Mutations in a nanobody designed against an archaeal acyl carrier protein

Target, acyl carrier protein from Archaea: MTLDEEFKKQTVQLIEQTLELYKSAGVSPRIGEVWDVKNIGDFLCGFFVGEMVGSALSAFQVYHHREPTADEHMEIVNLVENYSKLIQEFFAKFN

Starting nanobody (numbered sequentially along the chain, as is the target): QVQLVESGGALVQPGGSLRLSCAASGFAVSDYVMRWYRQAPGKEREWVAGMGVNPRLTSYEDSVKGRFTISRDDARNTVYLQMNSLKPEDTAVYYCNVYIDRDYWGQGTQVTVSS

The predicted pose of the binder on its target:
């Protein structure tokens, strides 16, 4: 039913460390050249969220050697969504 | 049991400053994303500021950026919101928030900015 506490802690660390990397290293200028979107900041938010959820789901498979339940999948999504405002505020500067 | 208690709200003149406190119990503030929200009369509750588990990871709503600062004292298990250059539009009840297994909210503290 619920995610393991150690797994949650590692997932939170991944999210924060990855966001810090984007803040320090920046975003590839090629993103705007490759993707023709109305709002590059919103696109980058989705890109980042997809990266974090995808990475956490892959880590879950490695950690537990099984697929997450629907509840576990939603908990992973919720962990990333706890960062929604921090993510949006950071990527809004690329609009 | 998870509990959040806000304090420090007051009546202040425009241009003034306040520091709000959110005393937490039942969890460590250093383990979770901590947030401030506010709600003006007749309006929906709106996000104001947030802090990640890493206290350097902070973010702010555009209208408060540069004026408000979120901070944390892990030893006192307390989150703060320093509010400077206050404007009448900052008048609201301010809430501390954390998501653990669900969203938890404090009772709120009233901030009134009026000449």
């Amino acid at each position: 039913m619920t995610l393991d506490e150690e797994f949650k802690k590692q997932t939170v660390q991944l999210i924060e460390q990855t966001l810090e990397l984007y803040k320090s290293a920046g975003v590839s200028p090629r993103i705007g050249e490759v993707w023709d979107v109305k709002n590059i900041g919103d696109f980058l938010c989705g890109f980042f969220v997809g990266e974090m959820v995808g990475s956490a789901l892959s880590a879950f498979q490695v950690y537990h050697h099984r697929e997450p339940t629907a509840d576990e999948h939603m908990e992973i999504v919720n962990l990333v969504e706890n960062y929604s405002k921090l993510i949006q505020e950071f990527f809004a500067k690329f609009n | 049991q998870v509990q959040l208690v806000e304090s420090g709200g007051a009546l202040v003149q425009p241009g003034g400053s306040l520091r709000l406190s959110c005393a937490a119990s039942g969890f460590a503030v250093s383990d979770y994303v901590m947030r401030w929200y506010r709600q003006a009369p007749g309006k929906e509750r709106e996000w104001v500021a947030g802090m990640g588990v890493n206290p350097r990871l902070t973010s702010y709503e555009d209208s408060v950026k540069g004026r408000f600062t979120i901070s944390r004292d892990d030893a006192r298990n307390t989150v703060y919101l320093q509010m400077n250059s206050l404007k009448p539009e900052d008048t609201a009840v301010y809430y501390c928030n954390v998501y653990i297994d669900r969203d938890y909210w404090g009772q709120g503290t009233q901030v009134t900015v009026s000449s």

No experimental measurements were used, so all structures and effects on binding are computational predictions.

Trial 1. In this binder, V53→Y was predicted to reduce binding. In the starting design, which served as the current lead, V53 of CDR2 rested against target V12 and made a backbone hydrogen bond to target E16. The tyrosine variant could not be placed reliably on the target, so its contacts are unknown. An aromatic ring may be too bulky for a spot that suited a compact valine.

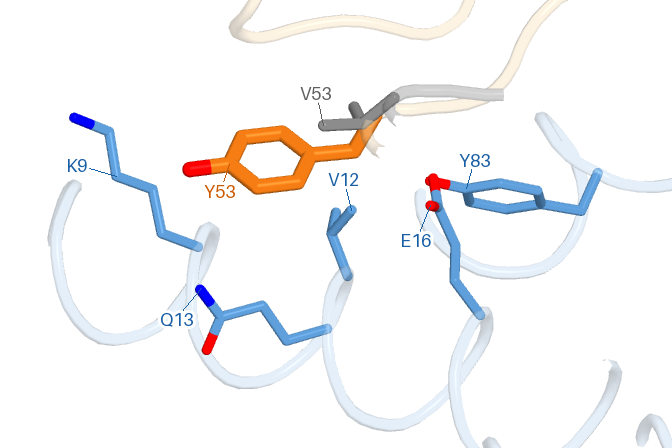
V53→Y near target K9, V12, Q13, E16 and Y83, with the old side chain in gray, the new one in orange and target residues in blue. These views use one predicted model apiece and draw its polar contacts as dashes; the description keeps to bonds found in a majority of the models.

Trial 2. With R56→G, predicted binding stayed about where it was. R56, in CDR2, had only grazed target E20, and the glycine made no consistent contact with the target. Arginine and glutamate can pair strongly, but these two evidently contributed little. The mutation was not carried forward.

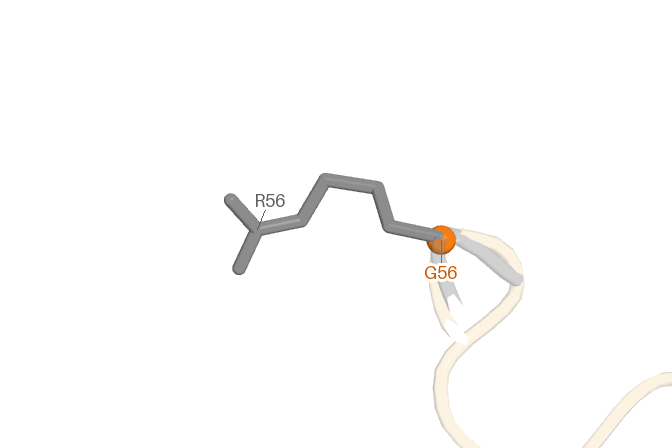
R56→G, with no target residue near enough to be drawn.

Trial 3. The binder was altered by L57→V, and its modelled grip on the target loosened greatly. L57 of CDR2 had lain against target E16, L19 and L86, joining nonpolar surface from two helical stretches. No dependable complex emerged for the variant. Valine is also hydrophobic, but it is shorter and branches next to the backbone, so it probably could not reach the target's leucines in the same way.

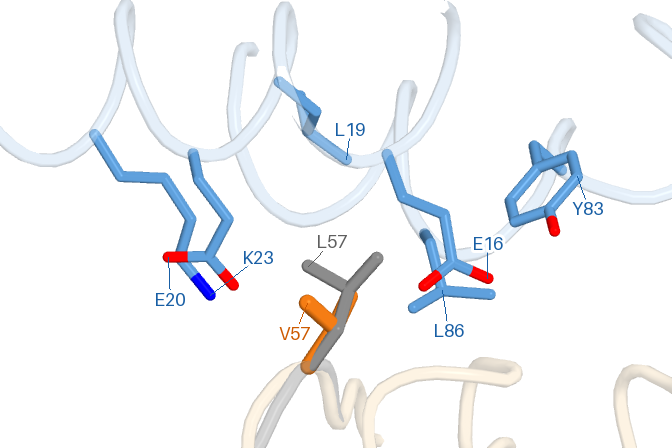
L57→V superimposed on the earlier design's pose, near target E16, L19, E20, K23, Y83 and L86.

Trial 4. When N54→R was assessed, the binder fell far below the current lead in predicted binding. N54, in CDR2, had formed a backbone hydrogen bond to target E16, while the arginine variant had no trustworthy placement. A positive charge might seem suited to target E16 and E20, but the long side chain may have disturbed the loop shape that presented the backbone to E16.

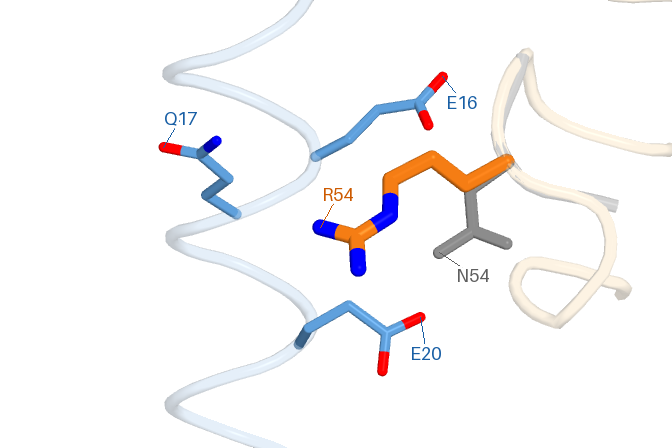
N54→R superimposed on the earlier design's pose, near target E16, Q17 and E20.

Trial 5. One would expect the G52→N variant to bind much more weakly than the current lead. G52 of CDR2 had made only light contact with target E16, Y83 and L86, and the model could not settle on a complex once it was replaced. Light contact need not mean spare room. Glycine has no side chain, and it may have been what let the loop approach so closely or adopt its shape.

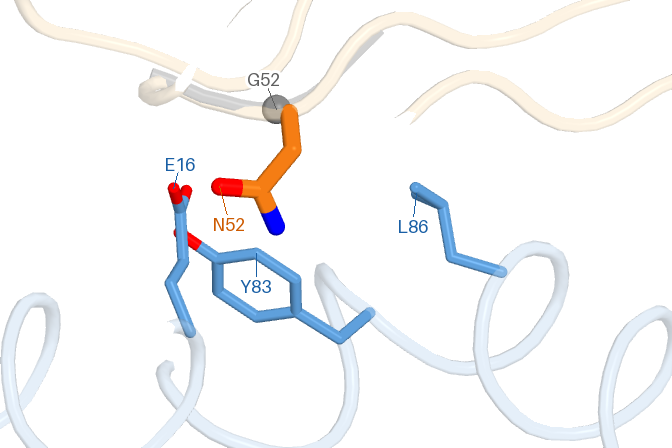
G52→N superimposed on the earlier design's pose, near target E16, Y83 and L86.

Trial 6. The V53→L variant's predicted binding underperformed that of the current lead. Valine's contact with target V12 and its backbone bond to target E16 gave way to an uncertain binding mode. Leucine kept the hydrophobic character and added just one carbon. Taken with the tyrosine result, this suggested that size or shape mattered here more than hydrophobicity alone.

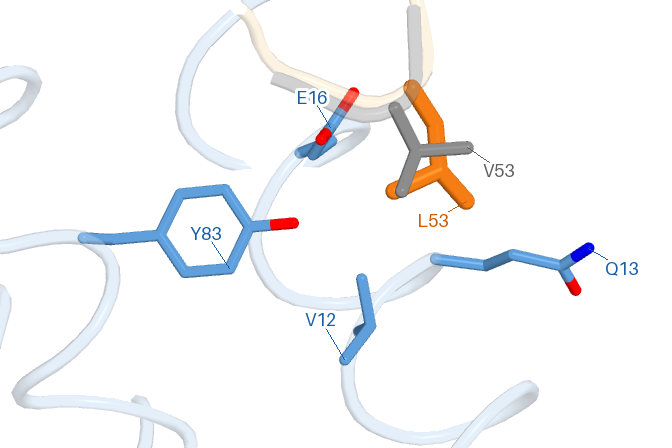
V53→L near target V12, Q13, E16 and Y83.

Trial 7. In this binder, S59→N lowered predicted binding. S59, toward the end of CDR2, had sat against target L86 and E89. The asparagine variant yielded no reliable structure from which to read new contacts. Both residues are polar, but the larger amide may have fitted poorly where serine's small hydroxyl lay.

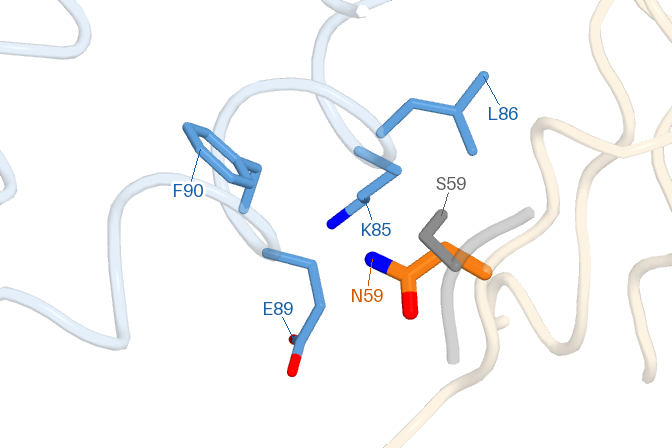
S59→N near target K85, L86, E89 and F90.

Trial 8. With V33→W/Y99→T, predicted binding went down sharply. V33 of CDR1 had touched target Y83, while Y99 of CDR3 had hydrogen-bonded to target N78 and lain against N78 and N82. The variant's position on the target was unresolved. Tryptophan could have crowded target Y83, and threonine could have been too short to replace the tyrosine's contacts, but the trial did not separate these possibilities.

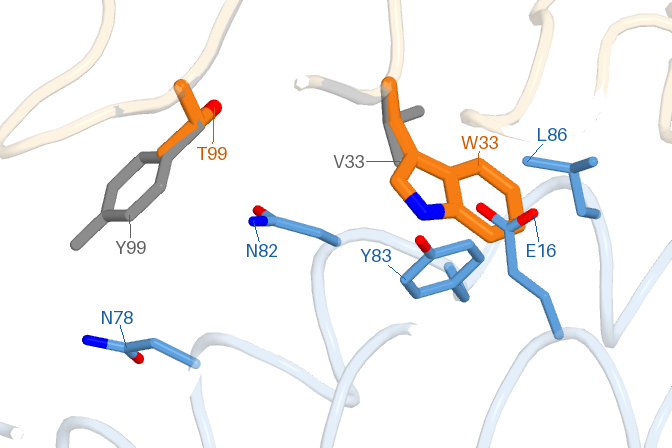
V33→W/Y99→T superimposed on the earlier design's pose, near target E16, N78, N82, Y83 and L86.

Trial 9. The binder was altered by R56→G/S59→P, which greatly weakened its predicted hold on the target. Neither R56's faint contact with target E20 nor S59's contacts with target L86 and E89 had a reliable counterpart in the variant. Since R56→G alone had made little difference, proline was the likelier cause. It removes both the hydroxyl and the backbone NH and restricts the chain's conformation.

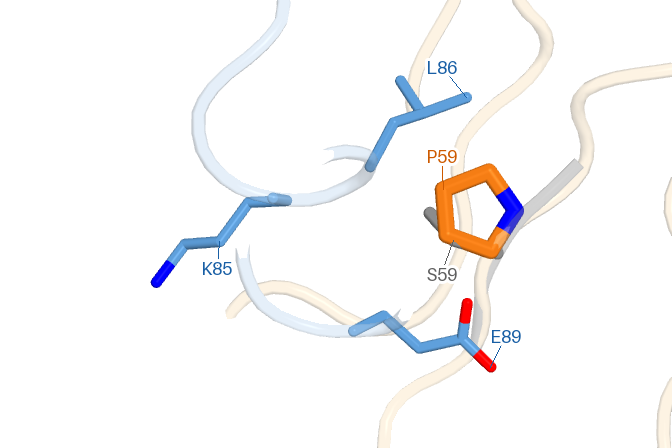
S59→P from the double mutant, superimposed on the earlier design's pose, near target K85, L86 and E89.

Trial 10. On assessment, L57→E/Y99→H was predicted to bind far less well than the current lead. No credible complex replaced the one in which L57 met target E16, L19 and L86 and Y99 met target N78 and N82. Glutamate would have put a negative charge among leucines and close to the target's own E16 and E20, a plausible penalty. Histidine's shorter reach might also have mattered, and neither mutation was tested alone.

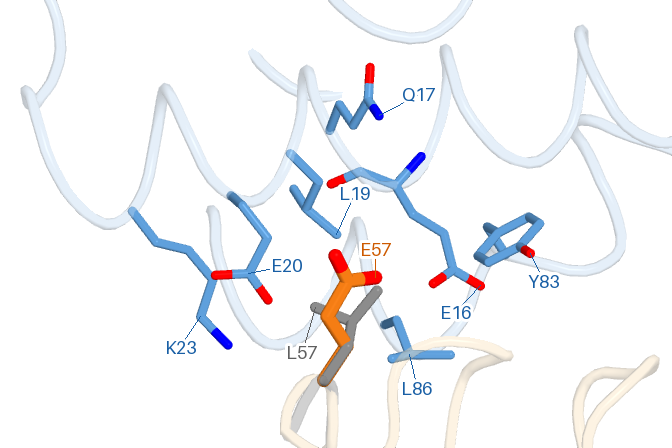
L57→E from the double mutant, superimposed on the earlier design's pose, near target E16, L19, E20, K23, Y83 and L86.

Trial 11. One would expect G52→I to leave the binder far weaker than the current lead. The glycine had just brushed target E16, Y83 and L86, and with isoleucine the binder could not be positioned with any certainty. A polar and a nonpolar replacement had now both fared badly, which pointed to limited space or a backbone requirement for glycine.

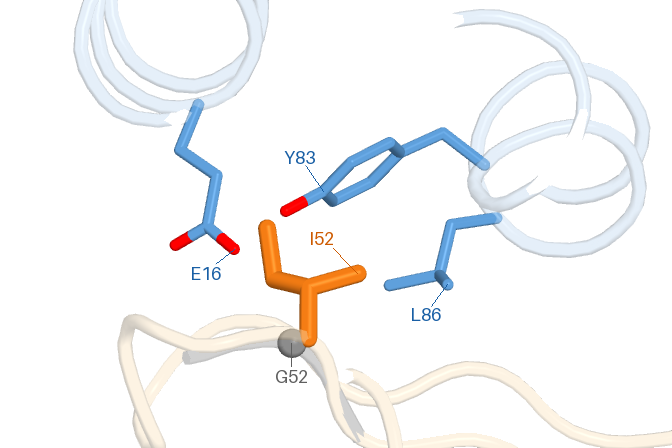
G52→I superimposed on the earlier design's pose, near target E16, Y83 and L86.

Trial 12. The Y99→R variant's predicted binding outperformed that of the current lead. Like tyrosine, the CDR3 arginine hydrogen-bonded to target N78 and lay against target N82. It gave up the ring's packing against N78 but added a salt bridge to target E81, and elsewhere binder L57 gained contact with target K23. A long side chain with a positive tip appeared to suit this polar, partly acidic patch. This variant became the current lead.

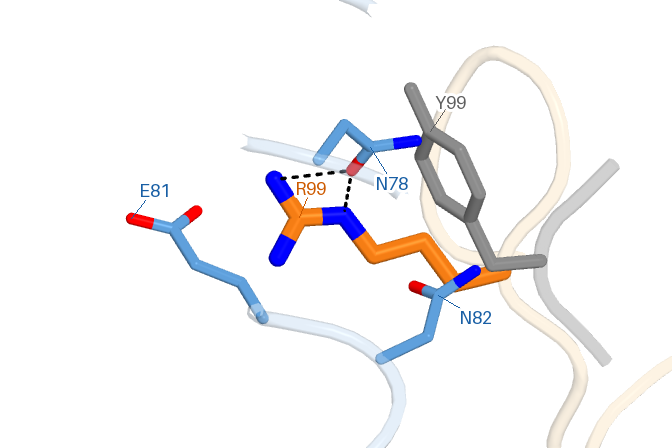
Y99→R near target N78, E81 and N82.

Trial 13. In this binder, V33→L boosted predicted binding. Valine had reached only target Y83, whereas leucine extended from CDR1 to target N82, Y83 and L86. The binder moved on the target, losing the contacts of binder V53 with target V12 and binder L57 with target K23, along with the hydrogen bond from binder R99 to target N78. Fuller nonpolar packing around Y83 and L86 seemingly outweighed those losses. V33→L joined Y99→R in the current lead.

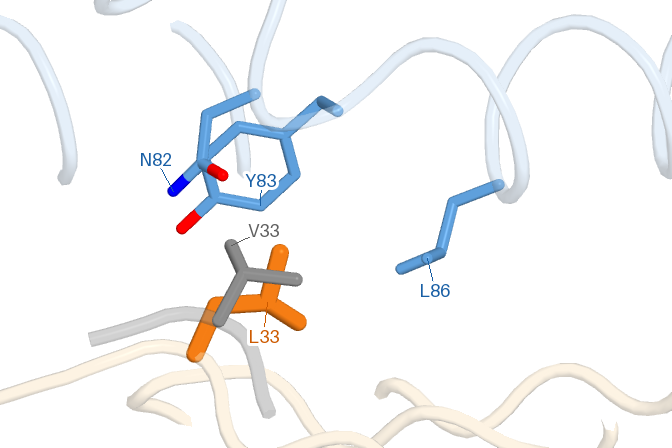
V33→L near target N82, Y83 and L86.

Trial 14. With S59→R, predicted binding remained roughly level. In the current lead, S59 touched target L86 and hydrogen-bonded to target E89. Arginine formed no salt bridge with E89 and was instead found against target A70 and M74, on a different part of the surface. The similar outcome therefore seemed to reflect another binding arrangement, and did not show that arginine fitted the serine's site. The mutation was not kept.

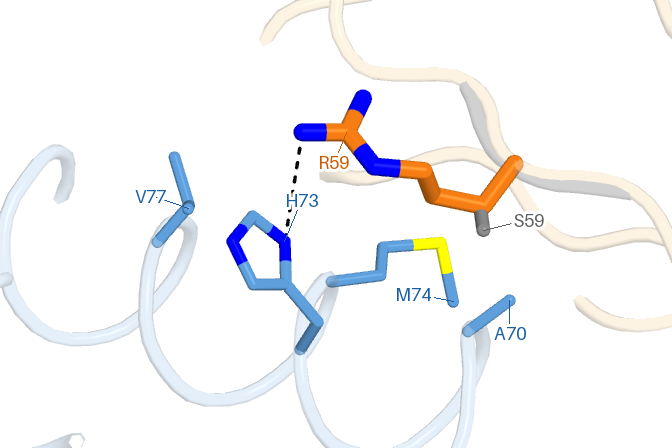
S59→R near target A70, H73, M74 and V77, with the old binder superimposed on the new pose.

Trial 15. The binder was altered by L57→H, and its computed grip slackened considerably. Leucine had been nestled against target E16, L19, E20 and L86, while histidine lay away from them, against target M74 and V77. A flat, polar ring was presumably a poor substitute at the original site. This agreed with the valine result in favoring leucine's combination of length and hydrophobicity.

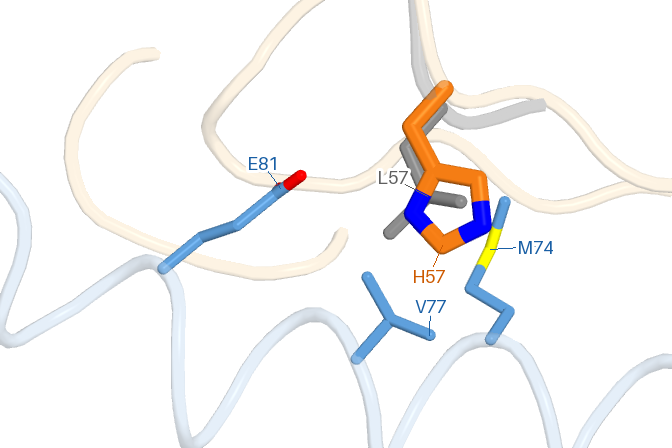
L57→H near target M74, V77 and E81, with the old binder superimposed on the new pose.

Trial 16. When S59→T was assessed, the binder trailed the current lead by a wide margin in predicted binding. Threonine kept the contact with target L86 but lost the hydrogen bond to target E89. Its extra methyl group may have kept the hydroxyl from pointing at the carboxylate, although that loss alone does not clearly explain so large a drop.

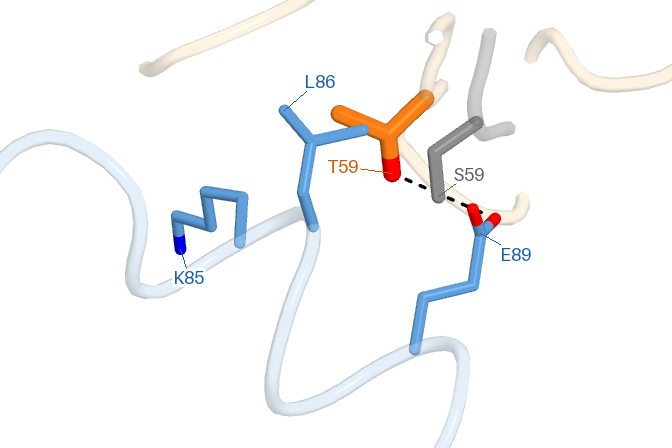
S59→T near target K85, L86 and E89.

Trial 17. One would expect V53→Y, this time made in the V33→L/Y99→R background, to bind much more weakly than the current lead. Valine had touched target E16 and bonded to it through the backbone. Tyrosine kept both interactions and also reached target V12 and Q13, while the binder shifted and its L57 gained a backbone hydrogen bond to target E20. These added contacts do not account for the decline, but the result matched the earlier ones for larger residues at this position.

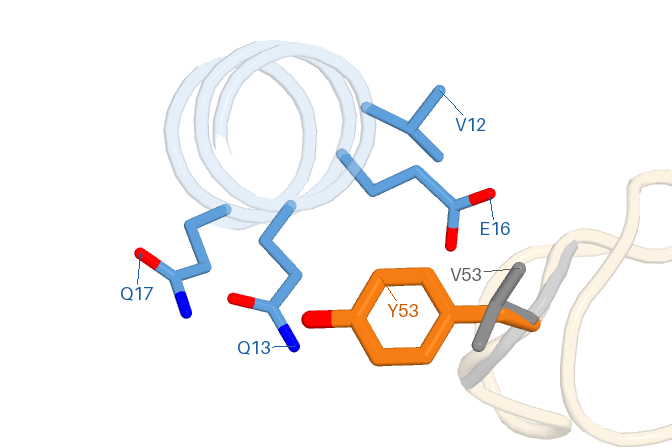
V53→Y near target V12, Q13, E16 and Q17.

Trial 18. The N54→Y variant's predicted binding fell well short of the current lead's. In that lead, N54 made its backbone bond to target E16 and also touched and hydrogen-bonded to target E20. With tyrosine, no reliable complex was obtained. As with arginine, a large side chain probably did not suit a part of CDR2 lying so near these glutamates.

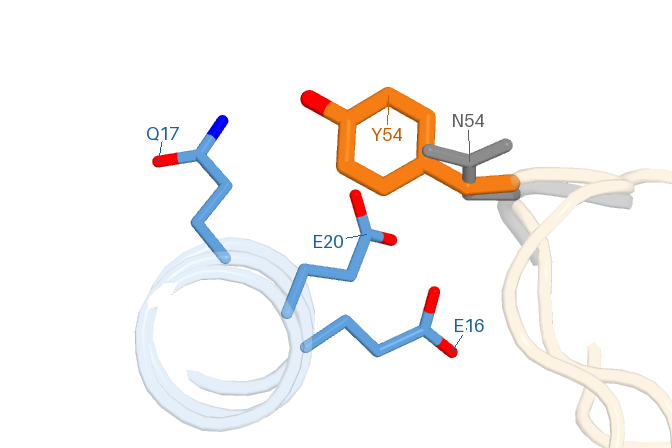
N54→Y superimposed on the earlier design's pose, near target E16, Q17 and E20.

Trial 19. In this binder, R35→T/T58→K increased predicted binding. R35 of CDR1 had hydrogen-bonded to target N82, including its backbone, and the threonine made no lasting target contact. T58 of CDR2 had made a backbone hydrogen bond to target K23, which the lysine only skimmed. The listed contacts thus diminished and do not explain the gain. The binder also repositioned, so removing the bulky arginine may have let it seat better, but neither mutation can be credited alone. Both were kept.

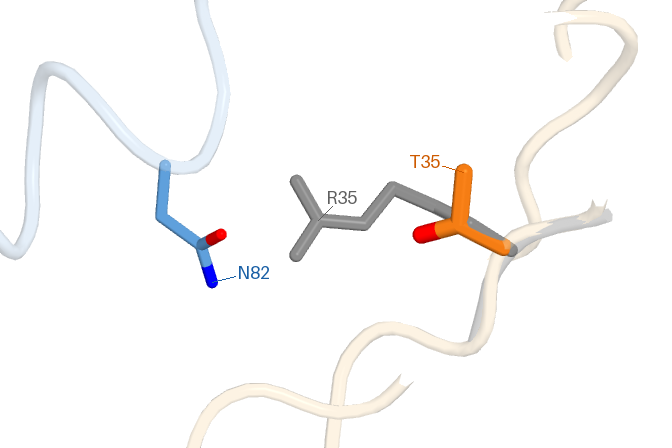
R35→T from the double mutant, near target N82.

The best design overall was this last lead, carrying V33→L/R35→T/T58→K/Y99→R. It was predicted to bind far better than the starting nanobody, and its interface was modelled with confidence.

Final sequence: QVQLVESGGALVQPGGSLRLSCAASGFAVSDYLMTWYRQAPGKEREWVAGMGVNPRLKSYEDSVKGRFTISRDDARNTVYLQMNSLKPEDTAVYYCNVRIDRDYWGQGTQVTVSS

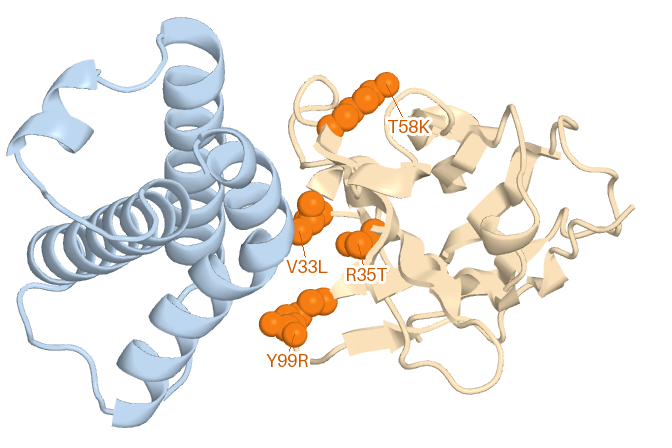
The whole final complex, with the target in pale blue, the binder in pale orange and the side chains that differ from the start as orange spheres.

The predictions favor a binder that covers the target's helical surface around Y83 and L86 with medium-sized aliphatic side chains. In the final design, binder L33 met target N82, Y83 and L86, and binder L57 met target E16, E20 and L86. Leucine was preferred to valine at both positions, and to histidine at 57. Beside them, the predictions favor a compact CDR2 with G52, V53 and N54, the last two offering backbone hydrogen bonds to target E16. Every larger residue tried at these three positions lowered predicted binding, even one that added contacts.

At target E89, the favored partner is the small hydroxyl of binder S59. Asparagine, threonine and the proline-containing variant did worse, and arginine held level only while contacting another surface. Framework residues supported this edge, with binder W47 against target K85 and E89 and binder K65 in a salt bridge with E89. Binder D62 remained close to the like charge of E89, a possible liability that was never tested.

At binder position 99, the predictions favor arginine over tyrosine, although only its contact with target N82 remained in the final model. Binder R56 appeared dispensable, and T35 and K58 are supported only as a pair. The changes to avoid are added bulk at binder positions 52 to 54, a shorter or polar residue at 57, and substitutions that cost S59 its hydrogen bond to target E89.